Interviewer: What surface does the binder cover on this target, a DUF930 domain-containing protein from Stappiaceae?

Designer: A patch of beta strands and adjoining loops, mixing hydrophobic and charged side chains. The structures and binding effects here are all computational predictions, not measurements.

Interviewer: The target sequence is MSATGYYASDVLKDPRSSQARQALTQVTGDDRIEQLCALEAMEQVRHTLPDFRPTRLVPHALRNSFRKDNVVFAPAGALRSNRIWYEIAYKCQLDAGGSAITAFEYALGAPIVRAQWDELGLAPIH

The starting binder, a nanobody, is QVQLQESGGGLVQAGGSLRLSCAASGNISRILAMGWYRQAPGKEREFVAAIFSFGSTDYADSVKGRFTISRDNAKNTVYLQMNSLKPEDTAVYYCASLSGRYWGQGTQVTVSS

Co-folded model of the target and the binder:
């Protein structure tokens, strides 16, 4: 899925999203970029797939995410929705300053078998 | 559920080309990221190339510009075109999902000087 718009900036500006905004204002550098891209991934899924209610994303669940220049690749992440963890992969491009997303592509995959959640560090609680 | 089988390995002279194929027995379109890894004797397995289901690719610096990964969903196959081969490219090449869930058994590539 290729994005036609980006949602993370709007979520962070919404006064009702204070918890997400506080988390991002307390991190800088690569951690902030990773969290911004994870927020965008969850919002893209929620906006595009109305049956999904993403609550968490682990970018490195099955394989480490990595960054090349201003692009974050998450080849084997996990997304939590409706008490199930799903595989997700995404490519998140940022501007030169790392403050805004300029391109985003993702694919949502299969549910991760519950027997694997503990090994992968995926919490069973909502 | 998905079985991966590599083919196309062999012996080739330095400067030559080889195309590896990775045929899947299951529905590859549900695999979000596929790739090639290689392992030379006495060395750790290393990343070579990846292709995401949305079409984006990534390469190890050592092969960039010489190798090209591609995906044919109609044939349920991932390819690695290897050009300008060097003796240091000698290894067993493995096709795999980037999640680590599915792996092929490997195909030997030997580049002679």
């Amino acid at each position: 899925m290729s994005a036609t718009g980006y949602y993370a900036s709007d979520v962070l500006k919404d006064p009702r999203s204070s918890q997400a905004r506080q988390a991002l204002t307390q991190v800088t550098g690569d951690d902030r970029i990773e969290q911004l891209c994870a927020l965008e991934a969850m919002e893209q899924v929620r906006h595009t797939l109305p049956d999904f209610r993403p609550t968490r994303l682990v970018p490195h669940a099955l394989r480490n995410s990595f960054r090349k220049d201003n692009v974050v690749f998450a080849p084997a992440g996990a997304l939590r929705s409706n008490r199930i963890w799903y595989e997700i992969a995404y490519k998140c491009q940022l501007d030169a300053g790392g403050s805004a997303i300029t391109a985003f592509e993702y694919a949502l995959g299969a549910p991760i078998v519950r027997a694997q959640w503990d090994e992968l560090g995926l919490a069973p609680i909502h | 559920q998905v079985q991966l089988q590599e083919s196309g390995g062999g012996l080739v002279q330095a400067g030559g080309s080889l195309r590896l194929s990775c045929a899947a027995s299951g529905n590859i379109s549900r695999i979000l990221a596929m790739g090639w890894y290689r392992q030379a004797p006495g060395k750790e397995r290393e990343f070579v190339a990846a292709i995401f289901s949305f079409g984006s690719t990534d390469y190890a610096d050592s092969v960039k510009g010489r190798f090209t990964i591609s995906r044919d969903n109609a044939k349920n196959t991932v390819y690695l075109q290897m050009n300008s081969l060097k003796p240091e490219d000698t290894a067993v090449y493995y096709c795999a999902s980037l999640s680590g869930r599915y792996w092929g058994q490997g195909t030997q590539v030997t580049v002679s000087s």

Numbering runs sequentially along each chain, without an antibody scheme. The first trial makes two CDR3 mutations, L98→A and R101→F. L98 lies against target P75 and hydrogen-bonds to R63 through its backbone, while R101 forms a salt bridge with target E87. Could the pair boost predicted binding?

Designer: No, predicted binding falls sharply, and no reliable pose emerges. Removing hydrophobic bulk and a charge pair together may cost too much. The starting design remains the incumbent, the best so far.

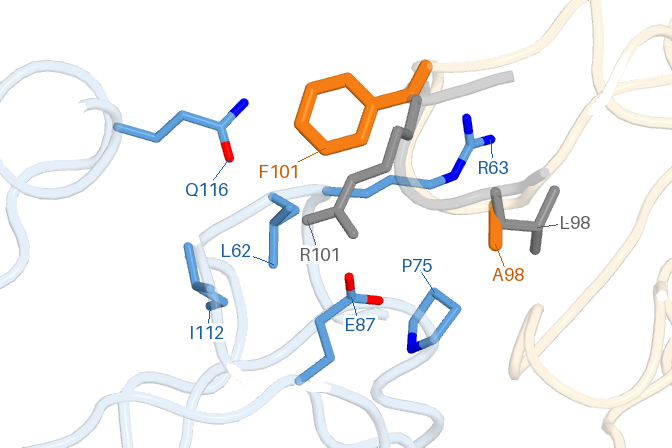
L98→A and R101→F near target R63, P75 and E87, with old side chains gray, new ones orange and target residues blue. These views use one predicted model apiece and draw its polar contacts as dashes; the text goes by what most predictions agree on, which may be fewer bonds.

Interviewer: In CDR2, F54 rests on target A89, Y90, K91, E105 and Y106, and D58 touches F66 and pairs with K68. Does F54→H with D58→S gain affinity in the model?

Designer: No, modelled affinity drops steeply, with no dependable placement. Histidine is more polar than phenylalanine and serine cannot make a salt bridge, so either could be responsible.

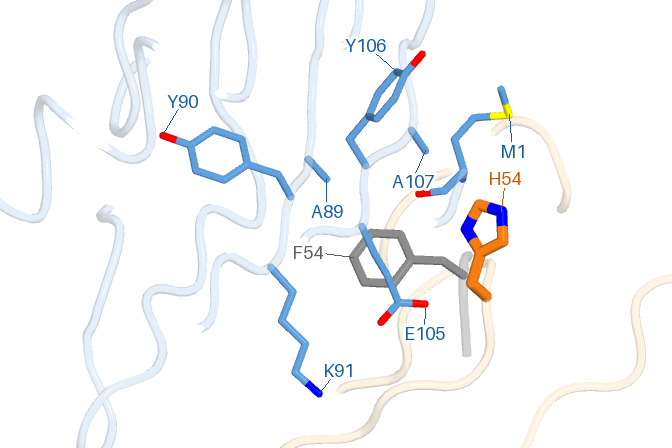
F54→H laid onto the incumbent's pose, near target A89, Y90 and K91.

Interviewer: Explain what F54→Y and D58→F do at those same contacts.

Designer: They are predicted to impair binding severely, leaving the pose uncertain. Position 54 keeps a ring, but its added hydroxyl may fit poorly, and the salt bridge to target K68 is again sacrificed.

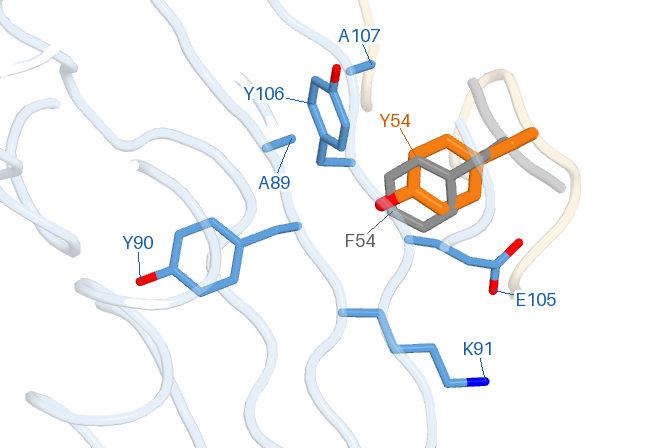
F54→Y laid onto the incumbent's pose, near target Y90, K91 and Y106.

Interviewer: L32 in CDR1 covers target E87 to A89 and A107 to G109. Could L32→V help, together with L98→Q beside target R63 and P75?

Designer: No, predicted binding stays about level, so the incumbent stands. V32 reaches only target A89 and A107, while Q98 touches P75 and R63 and hydrogen-bonds to the latter. Gains at one site may offset losses at the other.

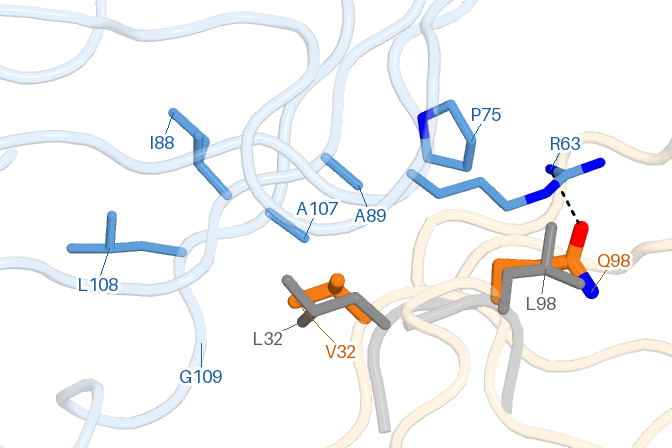
L32→V and L98→Q among target R63, P75, A89 and A107.

Interviewer: Take L32→E on those same strands, S56→H in CDR2 and S99→M in CDR3. S56 grazes target K91 and E105, and S99 touches L62. Is that a predicted gain?

Designer: No, it is a large predicted loss, without a credible pose. A carboxylate on a mostly nonpolar patch beside target E87 is a plausible cause, though the other mutations may contribute.

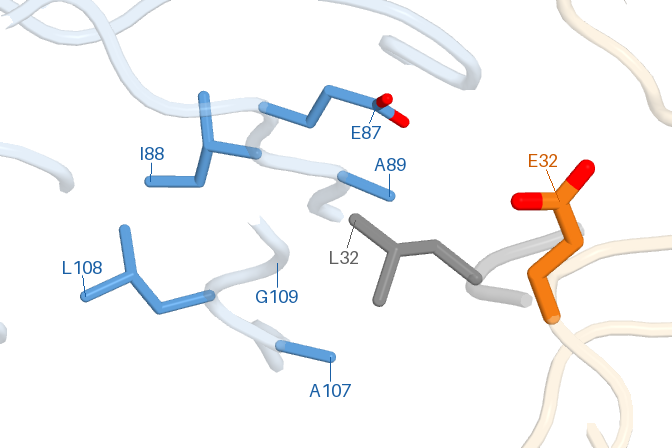
L32→E laid onto the incumbent's pose, near target E87, I88 and A107.

Interviewer: In CDR2, F52 contacts target F73, P75 and A89, and S53 brushes A107. Explain what F52→Y and S53→A do, along with S99→F next to target L62.

Designer: They enhance predicted binding, and this becomes the incumbent. The pose shifts: Y52 meets target R63, P75 and A76, A53 meets P75, and F99 nestles among A61, L62, A76, E87, I112 and L120.

The backbones of binder L32 and A33 now hydrogen-bond to target E87, and that of binder R30 to the backbone of target A110. Binder L32 leaves target A89 and L108, and D58 leaves F66. Filling a hydrophobic pocket may help, but no single mutation can take the credit.

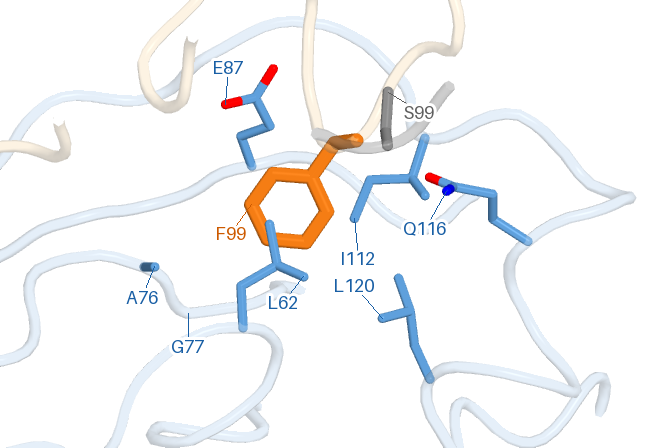
S99→F, with the old binder laid onto the new pose, near target L62, A76, I112 and L120.

Interviewer: Now L32 sits on target E87, I88, A107 and G109, F54 on F73 and A89 to K91, and L98 on L62. Could L32→F, F54→Y and L98→M strengthen the modelled interface?

Designer: No, they are expected to weaken it greatly, and no convincing complex forms. The substitutions look mild, but extra bulk at 32 or 54 may crowd the target's strands.

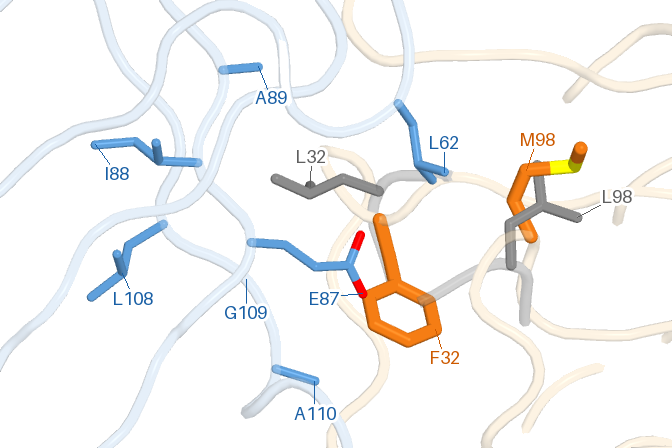
L32→F and L98→M laid onto the incumbent's pose, near target L62, E87 and G109.

Interviewer: Is L32→F with F54→S and F99→L a predicted affinity gain? The first two sit on those strands, and F99 fills the pocket by target L62 and I112.

Designer: No, computed affinity is much lower and the pose unresolved. Serine gives up the ring at 54, and phenylalanine may be too large at 32. The effect of L99 cannot be separated out.

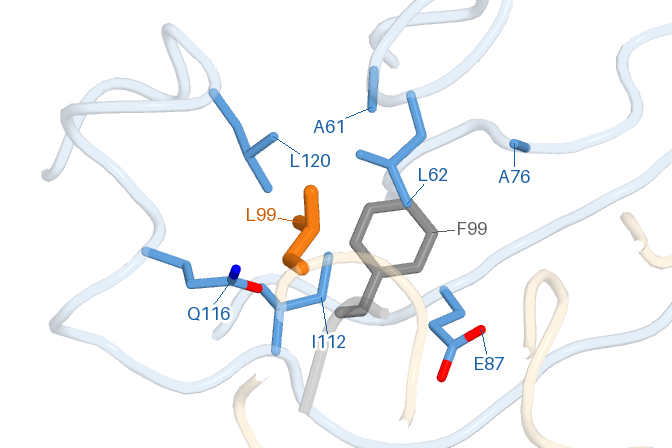
F99→L laid onto the incumbent's pose, near target L62, I112 and L120.

Interviewer: Explain what L32→I does alone, where leucine touches target E87, I88, A107 and G109.

Designer: It leaves predicted binding about the same, so leucine stays. I32 keeps the backbone hydrogen bond to target E87 and rests on E87, A89 and G109. An aliphatic side chain of similar size seems to serve equally well.

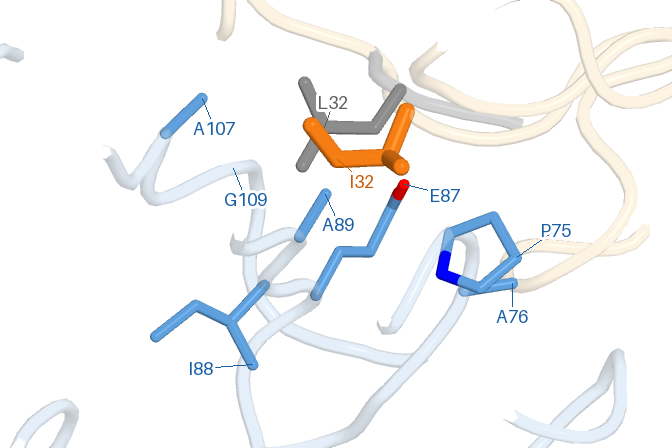
L32→I near target E87, A89 and G109.

Interviewer: Binder A53 touches target P75. Could A53→R boost modelled binding?

Designer: No, it is expected to stay level, and alanine is kept. R53 lies against target A107 instead. There seems to be room for a long side chain, but the charge finds no partner.

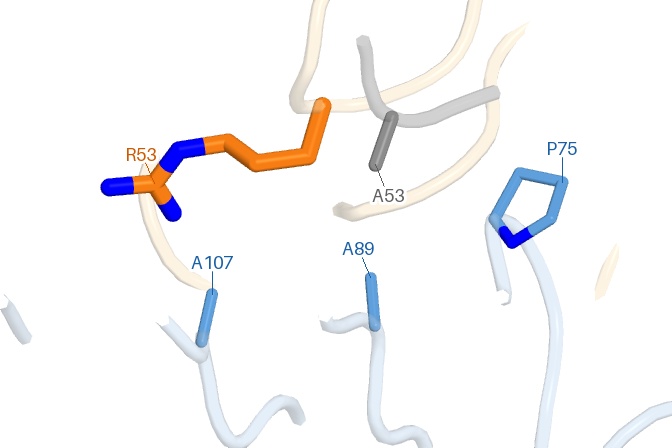
A53→R near target P75, A89 and A107.

Interviewer: Is A53→K, by target P75, a gain when paired with F54→Y, by target F73, Y90 and K91?

Designer: No, predicted affinity plunges and the placement becomes unreliable. Since arginine is tolerated at 53, suspicion falls on Y54, which appears only in heavily weakened models. That remains an inference, as it is never tried alone.

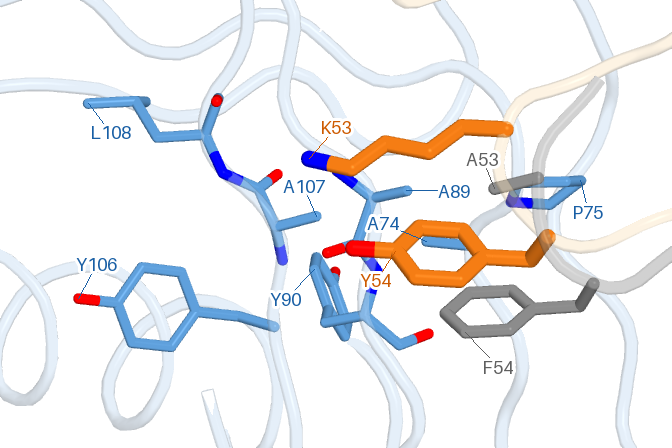
A53→K and F54→Y laid onto the incumbent's pose, near target P75, A89 and Y90.

Interviewer: Explain what F99→G does, given the ring's contacts with target A61, L62, A76, E87, I112 and L120.

Designer: It enhances predicted binding and gives a new incumbent. The backbone of G99 hydrogen-bonds to target E87 and to the backbone of V113, and binder Y102 gains contact with target A110. Binder L32 loses its bond to E87, Y52 its contact with P75, and F54 its contact with A89. Glycine's small size and flexibility probably let CDR3 approach closely, which seems worth more than filling the pocket.

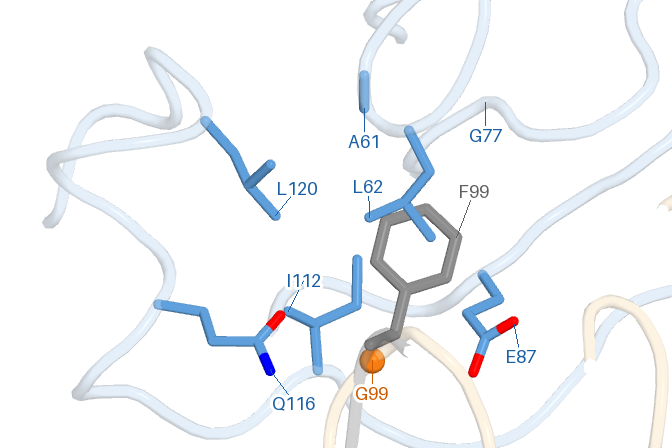
F99→G near target L62, E87 and I112.

Interviewer: Could G99→W, replacing the residue bonded to target E87 and V113, boost computed binding?

Designer: No, it is predicted to reduce binding, and glycine stays. W99 fills the pocket and hydrogen-bonds to target E87 and Q116, and the contacts just lost return. But the bond to V113 goes, binder A53 leaves target P75, and F54 leaves F73 and P75. A well-buried ring apparently does not make up for that.

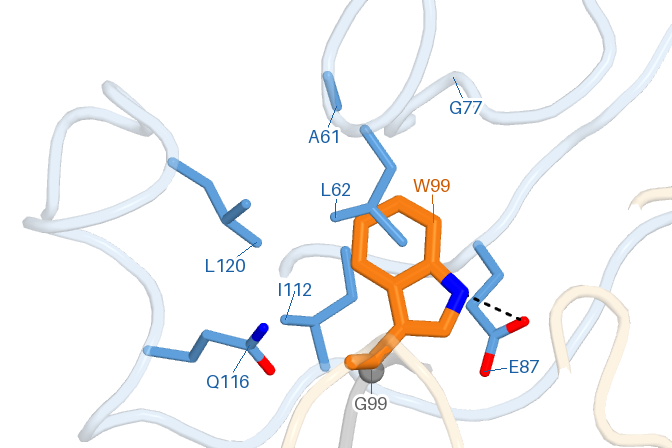
G99→W near target L62, E87, I112 and Q116.

Interviewer: R30 in CDR1 touches target G109 and hydrogen-bonds to the backbones of G109 and A110. R101 in CDR3 now rests on A110. Does R30→I with R101→F gain predicted affinity?

Designer: Yes, modelled affinity improves, and both join the incumbent. I30 keeps the backbone bond to target A110 and covers G109 and A110, while F101 lies on P111 and V113. This nonpolar stretch probably prefers hydrophobic partners, though the two effects are not separated. R101→F also features in the first trial, but with L98→A and when R101 still had a salt bridge to lose.

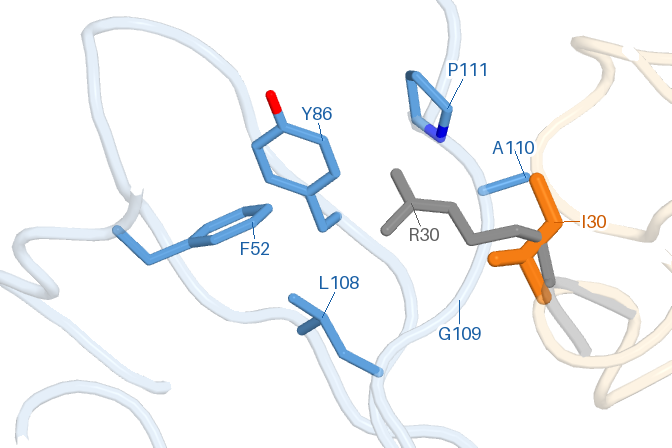
R30→I near target G109, A110 and P111.

Interviewer: Explain what S29→M does in CDR1, where serine only skims target L108.

Designer: It impairs predicted binding, so serine stays. M29 reaches target Y86, G109 and A110, and a few contacts appear elsewhere, but binder I30 loses its packing on G109 and A110. The two neighbors seem to compete for one surface.

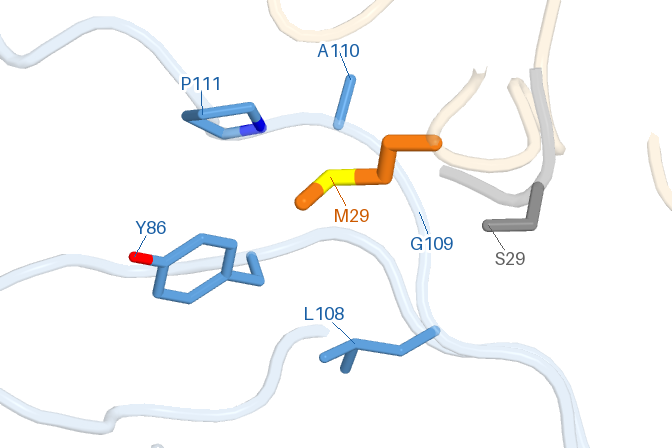
S29→M, with the old binder laid onto the new pose, near target Y86, G109 and A110.

Interviewer: Binder Y52 lies against target R63 and A76, and the backbone of L98 now bonds to target Q116. Could Y52→L with L98→A improve matters?

Designer: No, binding is predicted to be far weaker, with no settled pose. Leucine lacks a flat ring to set against the arginine. Alanine could still make the backbone bond, so contacts alone don't explain any harm at 98.

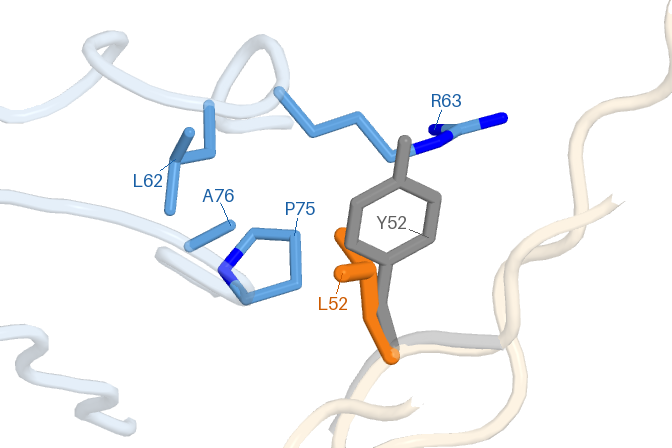
Y52→L laid onto the incumbent's pose, near target R63, P75 and A76.

Interviewer: Binder S56 now touches target R63, and G100 in CDR3 just reaches V113 and Q116. Is S56→A with G100→D a gain?

Designer: No, expected affinity falls a long way, and the docking is doubtful. Aspartate may restrict the loop or bring unwelcome charge near target E87, though losing the serine hydroxyl could matter too.

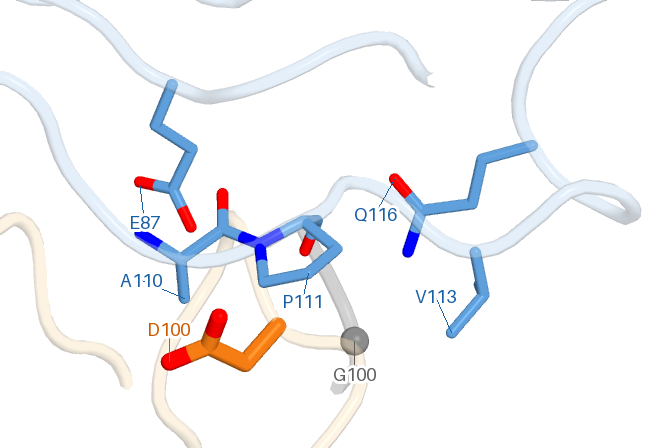
G100→D laid onto the incumbent's pose, near target E87, V113 and Q116.

Interviewer: Explain what I28→T does in CDR1, where isoleucine has no lasting contact with the target.

Designer: Predicted binding is essentially unchanged, and the incumbent stands. Threonine makes no stable contact either, which is probably why it matters so little.

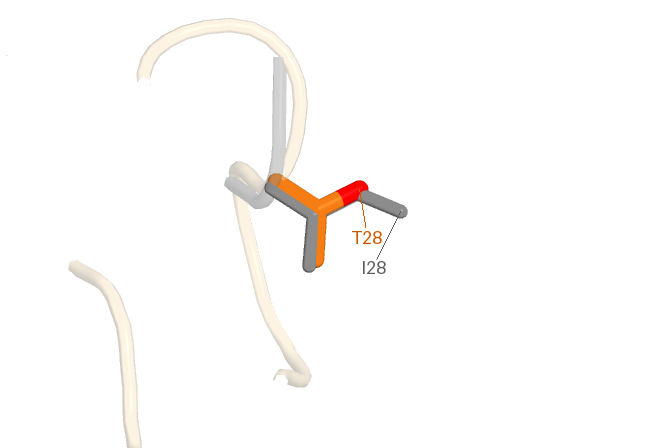
I28→T, with no target residue close enough to be drawn.

Interviewer: Which design comes out best overall?

Designer: The one carrying R30→I, F52→Y, S53→A, S99→G and R101→F. It is predicted to bind far better than the start, with a confidently modelled interface.

Its sequence is QVQLQESGGGLVQAGGSLRLSCAASGNISIILAMGWYRQAPGKEREFVAAIYAFGSTDYADSVKGRFTISRDNAKNTVYLQMNSLKPEDTAVYYCASLGGFYWGQGTQVTVSS

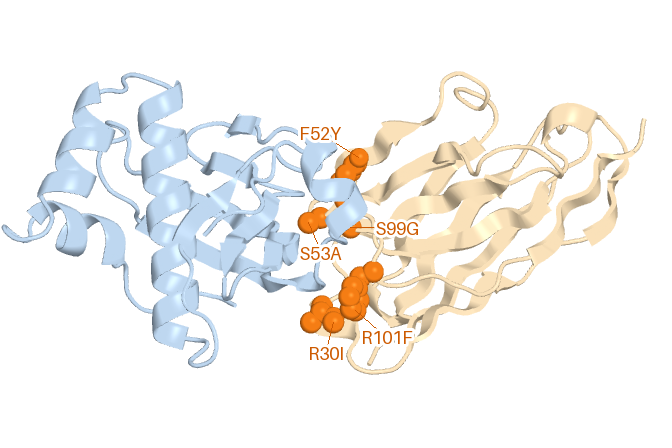
The whole final complex, with the target pale blue, the binder pale orange and side chains that differ from the start as orange spheres.

Interviewer: So what does this target want from a binder?

Designer: The predictions favor hydrophobic cover for the target's G109 to V113 stretch, supplied by binder I30, F101 and Y102, and leucine or isoleucine at 32 on the strands. They favor glycine at 99, whose backbone bonds to target E87 and V113, alongside L98 bonding to Q116.

In CDR2, the best model sets F54 against target F73, P75, Y90 and K91. It surrounds target R63 with the ring of Y52, S56, the backbone of T57 and a salt bridge from D58. Binder positions 28 and 53 appear more forgiving.

The predictions argue against methionine at 29 and large rings at 99. Less certainly, since these mutations only come in combinations, they discourage replacing F54, glutamate or phenylalanine at 32, leucine at 52, alanine at 98 and aspartate at 100.